A binder for this site on a thioredoxin family protein from a Candidatus Bathyarchaeota archaeon has to cover a surface made largely of loops, where small hydrophobic side chains lie among exposed backbone groups. Burying the first is favorable, but burying the second is costly unless their hydrogen bonds to water are replaced.

The target sequence is: MGVNSEMNVKVEVIGVSPPCQRCKTTEENAKKAAEKLAPEGINVEITKLNVAAQETISKYGVLASPAIAINGVVKIMGKVPDASVIERLIRQSITS

The starting design, an 88-residue helical minibinder, is: DQGKEGFKELGLSDEAYDDFKKILKSGDYDKLKELMKKHPELKDFLKEHYGLEEAMKEARKRLKNASPEEARELRETLNFMEKIHEAS

Predicted starting complex, target first:
């Protein structure tokens, strides 16, 4: 588990706006991962960012859509990850 | 800059990244054609990751009933994606 038994993870789903199918699938898979992790005491907050927005470029630079950032770190860009991949990346973000 | 490291992993040069970032920050999308001439490897990248026909269709659909604020953002999105499409 991490340092604490209560784990809060921020996941940003980064894509074009309005979303294409790949961006929609990425968000759906992030939600599935969040649902699976909640019973384990891992609280996932999902937010969406526009890949072309100035605030996104300021925070992360230019990314390849779709992308996933976990606690401010870009873990995936340019791919649609399965829910199990996102789940693993979230677990890895809190086990160090 | 995490995007720059990601571009390297995708096989894109620092120069291609820097030039593309300048266009996105300025909003001067007419320059996308010259960008792709200078960096021809960006054509496939932009088609795959930025110039999505699906997103263009959705934006046009949403424009029919959009508020003035939504319409402005949707038109900016369409202009960007149409310029990618035209440049490729």
């Amino acid at each position: 588990m991490g340092v604490n038994s209560e784990m809060n993870v921020k996941v940003e789903v980064i894509g074009v706006s309005p979303p294409c199918q790949r961006c929609k699938t990425t968000e759906e898979n992030a939600k599935k991962a969040a649902e699976k992790l909640a019973p384990e005491g891992i609280n996932v907050e999902i937010t969406k960012l526009n890949v072309a927005a100035q605030e996104t470029i300021s925070k992360y630079g230019v990314l390849a859509s779709p992308a996933i950032a976990i606690n401010g770190v870009v873990k995936i860009m340019g791919k649609v990850p399965d829910a199990s991949v996102i789940e693993r990346l979230i677990r890895q973000s809190i086990t160090s | 800059d995490q995007g720059k490291e990601g571009f390297k992993e995708l096989g894109l040069s620092d120069e291609a990244y820097d030039d593309f970032k300048k266009i996105l920050k300025s909003g001067d999308y007419d320059k996308l054609k010259e960008l792709m001439k200078k960096h021809p490897e960006l054509k496939d990248f932009l088609k795959e990751h930025y110039g999505l026909e699906e997103a263009m269709k959705e934006a046009r659909k949403r424009l029919k009933n959009a508020s003035p604020e939504e319409a402005r953002e949707l038109r900016e999105t369409l202009n960007f994606m149409e310029k990618i499409h035209e440049a490729s």

All structures and outcomes here are computed predictions, plausible but untested by experiment. Each variant makes one mutation in the template, the best binder so far.

## Variant 1: Q2->F

The binder's Q2, in helix 1, lies against target Y60 and V74 and hydrogen-bonds to the backbone of G72 and V74. With phenylalanine, predicted affinity is far lower, and no reliable binding pose emerges. The ring cannot make those hydrogen bonds, which probably anchor the helix.

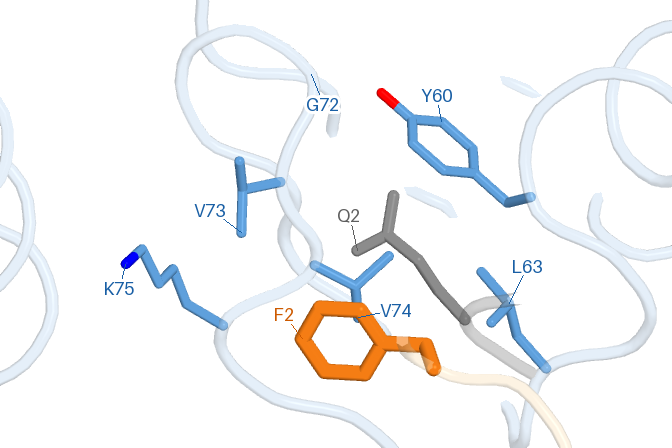
Q2->F overlaid on the template's pose, with the old side chain gray, the new one orange, and target Y60, G72, V74 and neighbors blue. Only one of the repeated predictions is pictured each time, with dashes for its possible hydrogen bonds; the text follows the consensus of the predictions, so the two can differ.

## Variant 2: F7->K

F7, also in helix 1, rests on target V62. The lysine variant scores far below the template and cannot be placed with confidence. A charged group is likely a poor substitute for a ring covering valine.

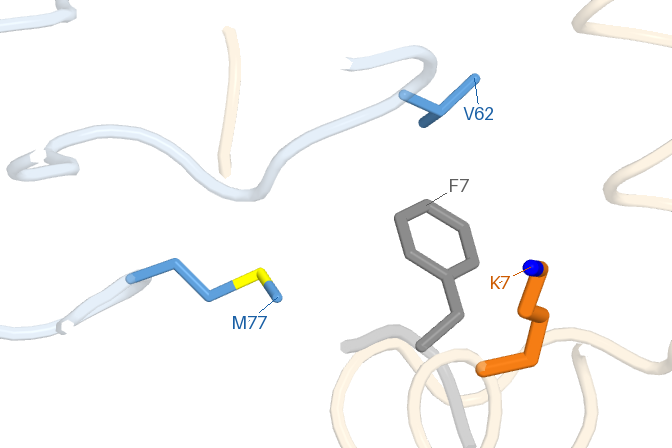
F7->K beside target V62 and M77.

## Variant 3: K21->H

In helix 2, K21 lies across target I57 and V62. Histidine leaves predicted affinity about the same, so lysine stays. The ring keeps V62 but gives up I57, and contacts gained and lost elsewhere may roughly balance.

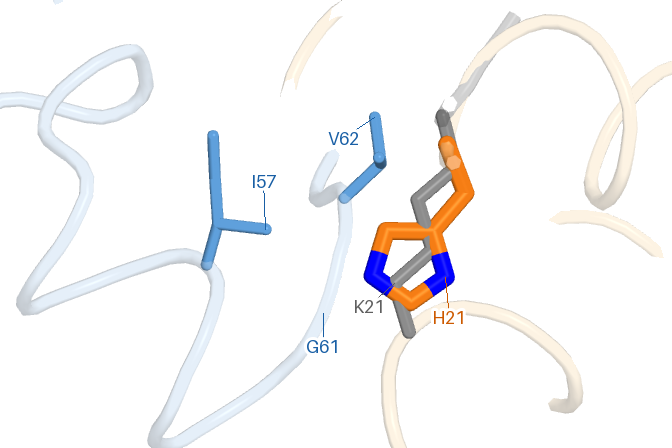
K21->H with target I57, G61 and V62.

## Variant 4: E54->K

E54, in helix 5, hydrogen-bonds to the backbone of target Q21. Reversing its charge lowers predicted affinity. Lysine finds no stable partner, and binder M81 leaves target V16. The backbone here probably needs an acceptor, which lysine's side chain lacks.

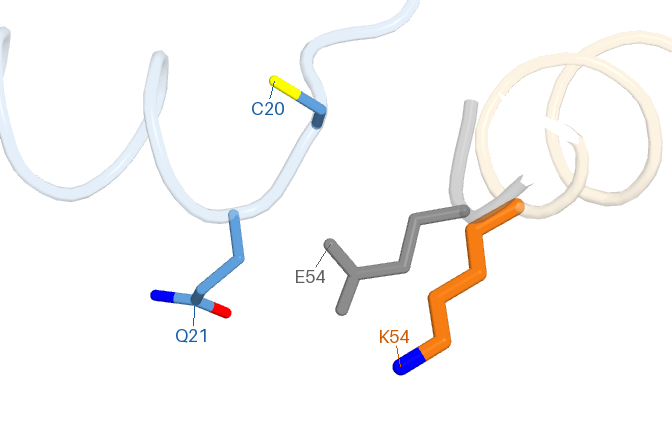
E54->K near target C20 and Q21.

## Variant 5: Y17->Q

Y17, in helix 2, both covers target V62 and hydrogen-bonds to its backbone. Glutamine scores far below the template, with no dependable pose. It can form hydrogen bonds, but presumably lacks tyrosine's reach and broad face.

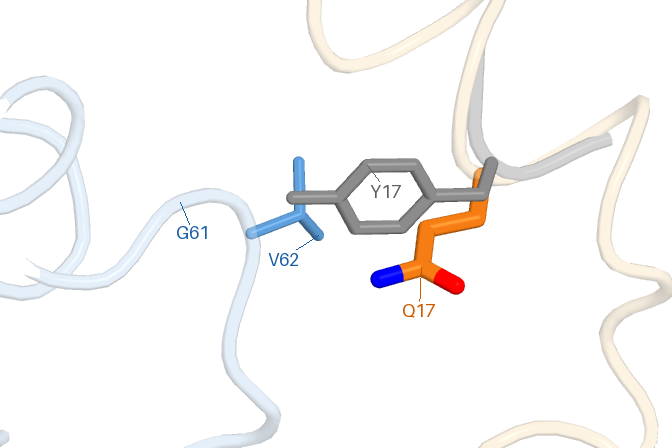
Y17->Q beside target G61 and V62.

## Variant 6: L52->N

The binder's loop residue L52 contacts target V16 and C20. Predicted affinity is higher with asparagine, and this variant becomes the template. N52 only grazes C20 and binder M81 loses V16, but binder Y50 gains target A52 and V62. The smaller, polar residue may let the loop seat that tyrosine better.

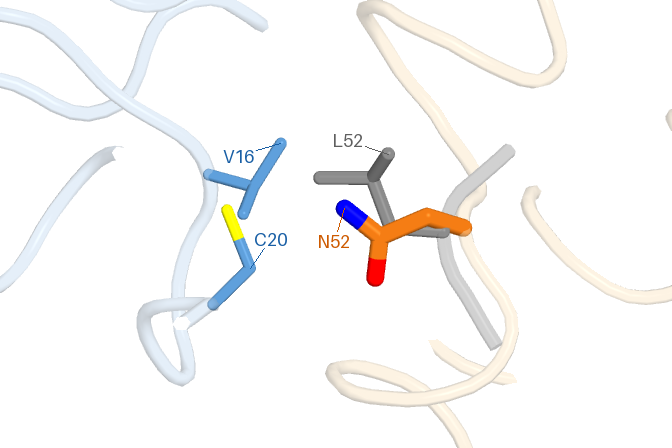
L52->N with target V16 and C20.

## Variant 7: H85->E

H85, in helix 6, has no lasting contact with the target. Glutamate scores below the template, though it makes none either. Among several shifts elsewhere, binder Q2 loses target Y60, and binder E54 loses target C20 and its bond to Q21, suggesting an indirect cost.

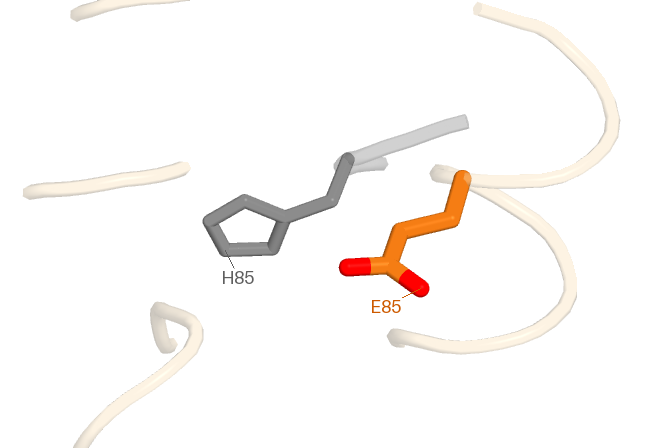
H85->E, with the template overlaid on the variant's pose and no target residue near enough to draw.

## Variant 8: F80->M

F80, in the same helix, just brushes target A52. With methionine, predicted affinity is essentially unchanged, and the mutation is not kept. The flexible chain settles against A52 and binder K25 gains a backbone hydrogen bond to target Q54, apparently for little net benefit.

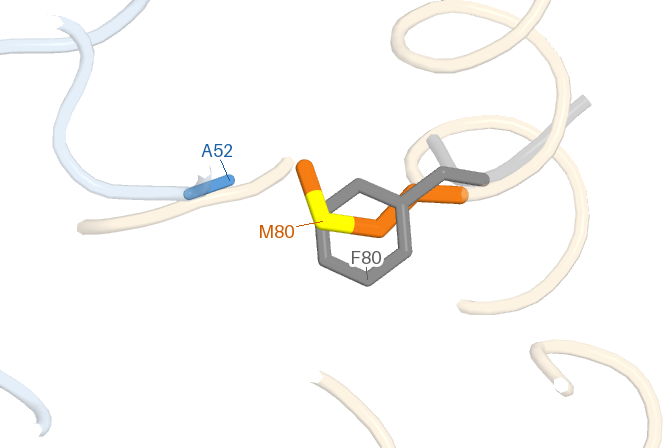
F80->M next to target A52.

## Variant 9: H49->N

H49, in helix 4, fits against target A64, S65 and G78 and hydrogen-bonds to the S65 backbone. Asparagine gives lower predicted affinity. It preserves the bond but misses G78, while binder K25 loses target I57. The ring's bulk therefore seems to count alongside its polarity.

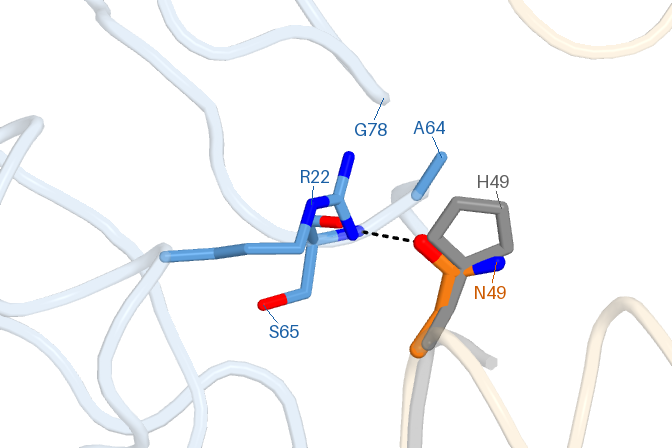
H49->N among target R22, A64, S65 and G78.

## Variant 10: D1->Y

The binder's first residue, D1, lightly touches target Y60 and G61. Tyrosine scores far below the template and leaves the pose uncertain. Such faint contacts do not explain the loss, though a large ring might disturb the neighboring binder Q2.

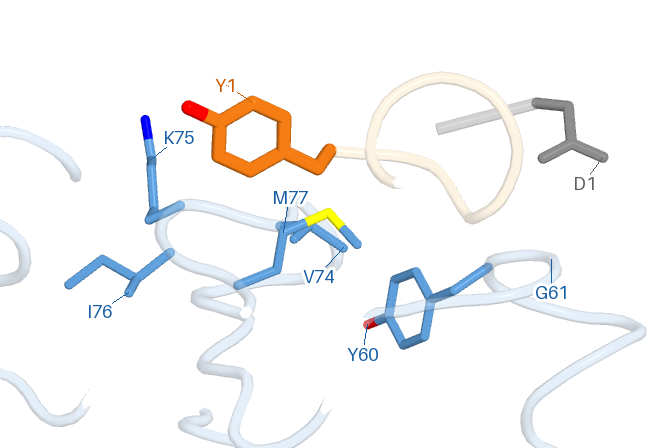
D1->Y overlaid on the template's pose, with target Y60, G61 and V74 through M77.

## Variant 11: G27->K

G27 sits in a loop after helix 2, without a steady target contact. The lysine variant scores above the template and replaces it, carrying L52->N along. K27 reaches target Q54, plausibly extending the interface where glycine has no side chain to offer.

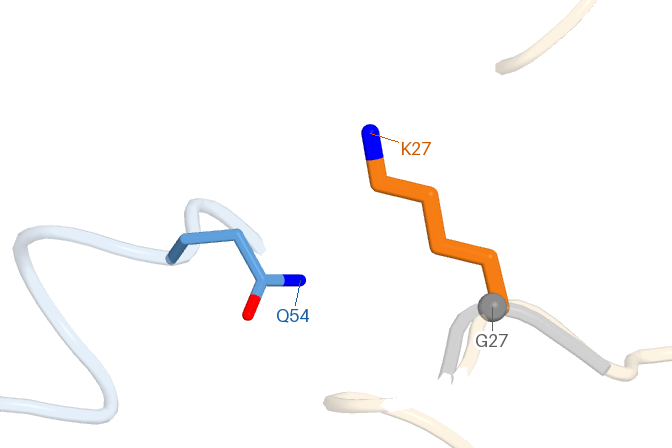
G27->K beside target Q54.

## Variant 12: A55->P

A55, in helix 5, skims target V16 and P18. Predicted affinity is far lower with proline. P55 meets target C20, but binder H49 loses target A64, and binder Y50 loses target A52 and V62. Despite some new contacts elsewhere, proline probably distorts the helix and unseats both rings.

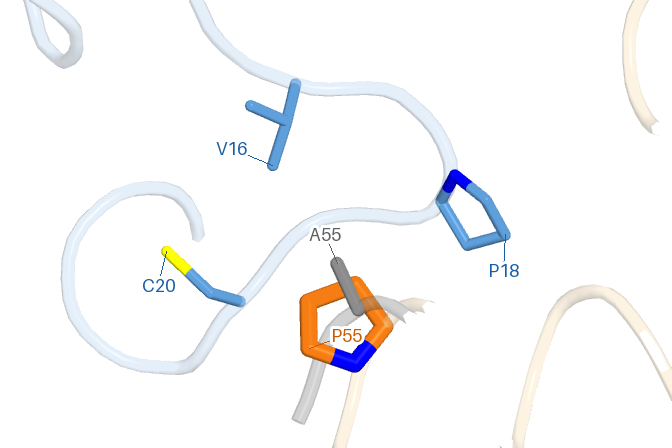
A55->P with target V16, P18 and C20.

## Variant 13: K25->E

K25, in helix 2, leans on target I57. Glutamate scores level with the template and is not carried forward. It makes only glancing contact with target Q54 and I57, so neither charge nor close packing seems important here.

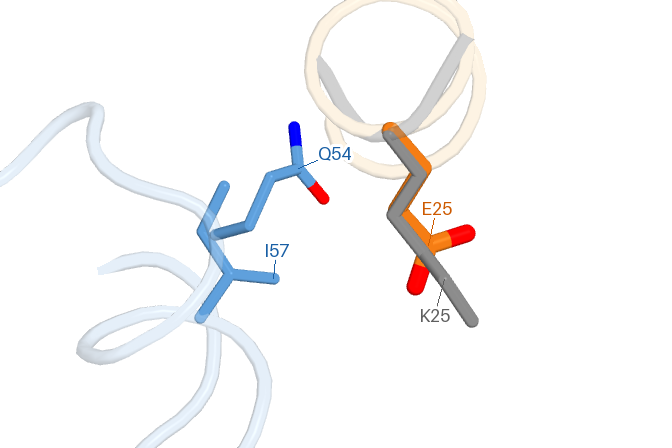
K25->E near target Q54 and I57.

## Variant 14: Y17->E

This mutation puts an acid in place of the tyrosine that covers target V62 and bonds to its backbone. Predicted affinity is much lower, and no convincing pose is found. As with glutamine, the missing ring and hydroxyl are the likely cause, perhaps compounded by charge beside valine.

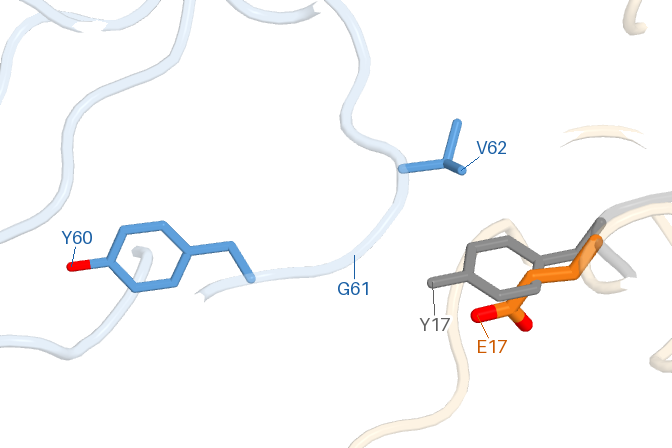
Y17->E overlaid on the template's pose, with target Y60, G61 and V62.

## Variant 15: G51->A

The binder's loop residue G51 makes no persistent target contact. Alanine scores about the same, and glycine is retained. The added methyl finds no partner, and binder L24 slips off target V62 at little apparent cost.

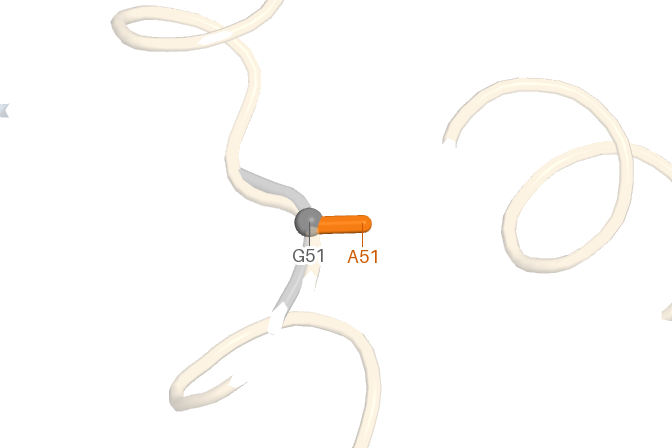
G51->A, with no target residue near enough to draw.

## Variant 16: H85->E

H85, still without a target partner, becomes glutamate again, now on the template containing K27. This time predicted affinity holds steady, and histidine stays. E85 again makes no stable contact, and the earlier shifts do not recur, suggesting that its effect depends on context.

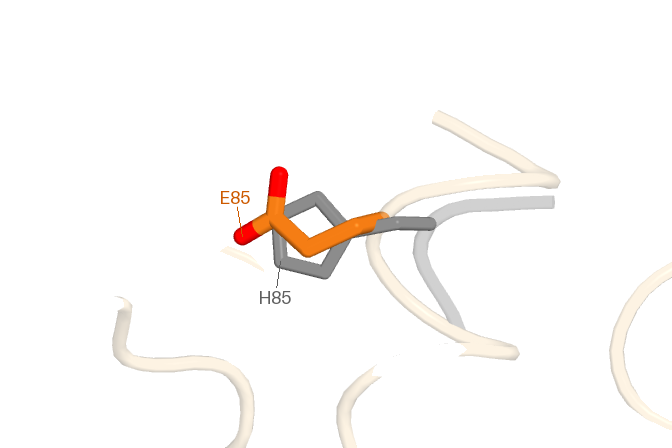
H85->E, with no target residue within drawing range.

## Variant 17: E54->L

In this template, E54 lies against target C20 and Q21 and retains its bond to the Q21 backbone. Leucine scores far below it. The binder adopts a different pose, with L54 against target S65. Like lysine, leucine has no side-chain acceptor, so the carboxylate probably helps position the binder.

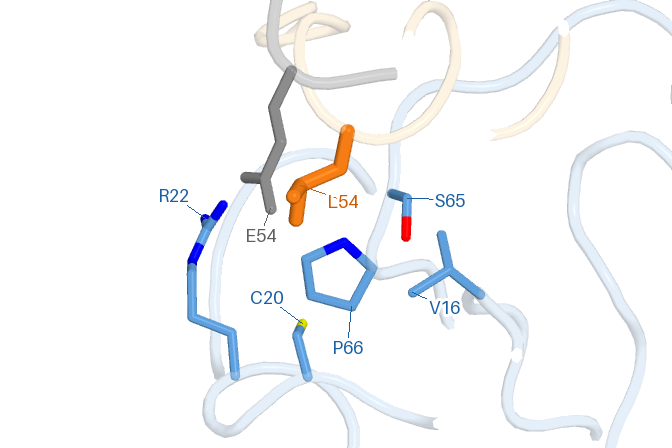
E54->L, with the template overlaid on the variant's pose, near target V16, C20, R22, S65 and P66.

## Variant 18: Y17->L

Leucine replaces the tyrosine that contacts both the side chain and backbone of target V62. Predicted affinity is far lower. L17 scarcely reaches V62, the pose shifts, and binder Q2 loses its bonds to target G72 and V74. Hydrophobicity alone appears insufficient without tyrosine's length and hydroxyl.

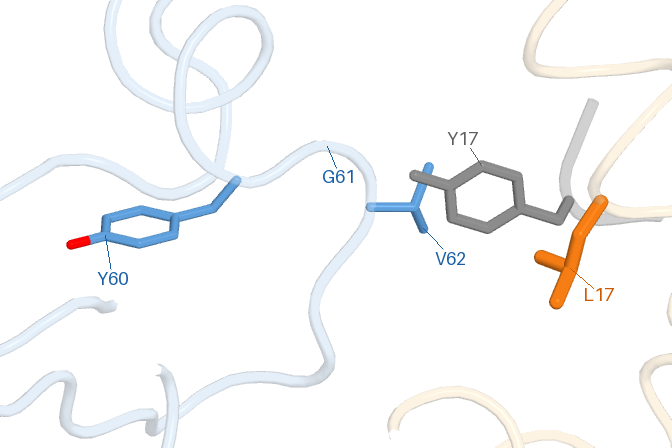
Y17->L beside target Y60, G61 and V62.

## What this target wants

The best design carries L52->N + G27->K, with a confidently modelled interface and far higher predicted affinity than the start: DQGKEGFKELGLSDEAYDDFKKILKSKDYDKLKELMKKHPELKDFLKEHYGNEEAMKEARKRLKNASPEEARELRETLNFMEKIHEAS

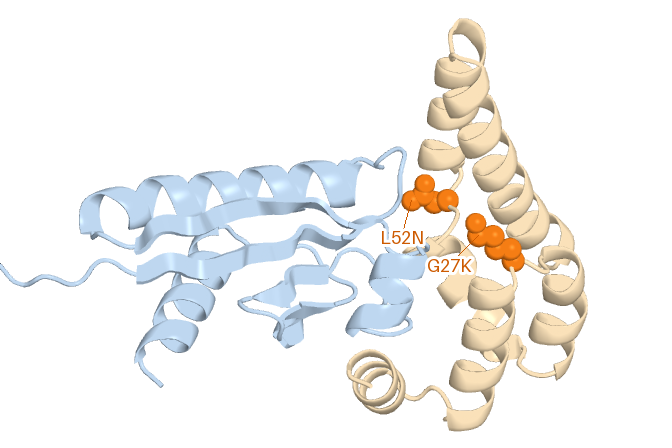
The final complex, with the target pale blue, the binder pale orange, and the side chains from L52->N + G27->K as orange spheres.

The predictions favor a hydrophobic cover over target V62 and I57, supplied by binder F7, Y17, F20, K21 and L24, surrounded by side chains that hydrogen-bond to the target's backbone. On the binder, that means glutamine at 2, tyrosine at 17, histidine at 49 and glutamate at 54. Binder Y50 likewise bonds to the backbone of target L63, binder E48 forms a salt bridge with target R22, and helix 5 covers target P18, though these contacts are not directly tested.

In the binder's loops, the predictions prefer asparagine to leucine at 52 and lysine to glycine at 27, while positions 21, 25, 51 and 80 tolerate the mutations tried. They disfavor aromatic rings at 1 and 2, lysine at 7, proline at 55, and replacements that give up a side chain's hydrogen bond to the target's backbone or the packing around it.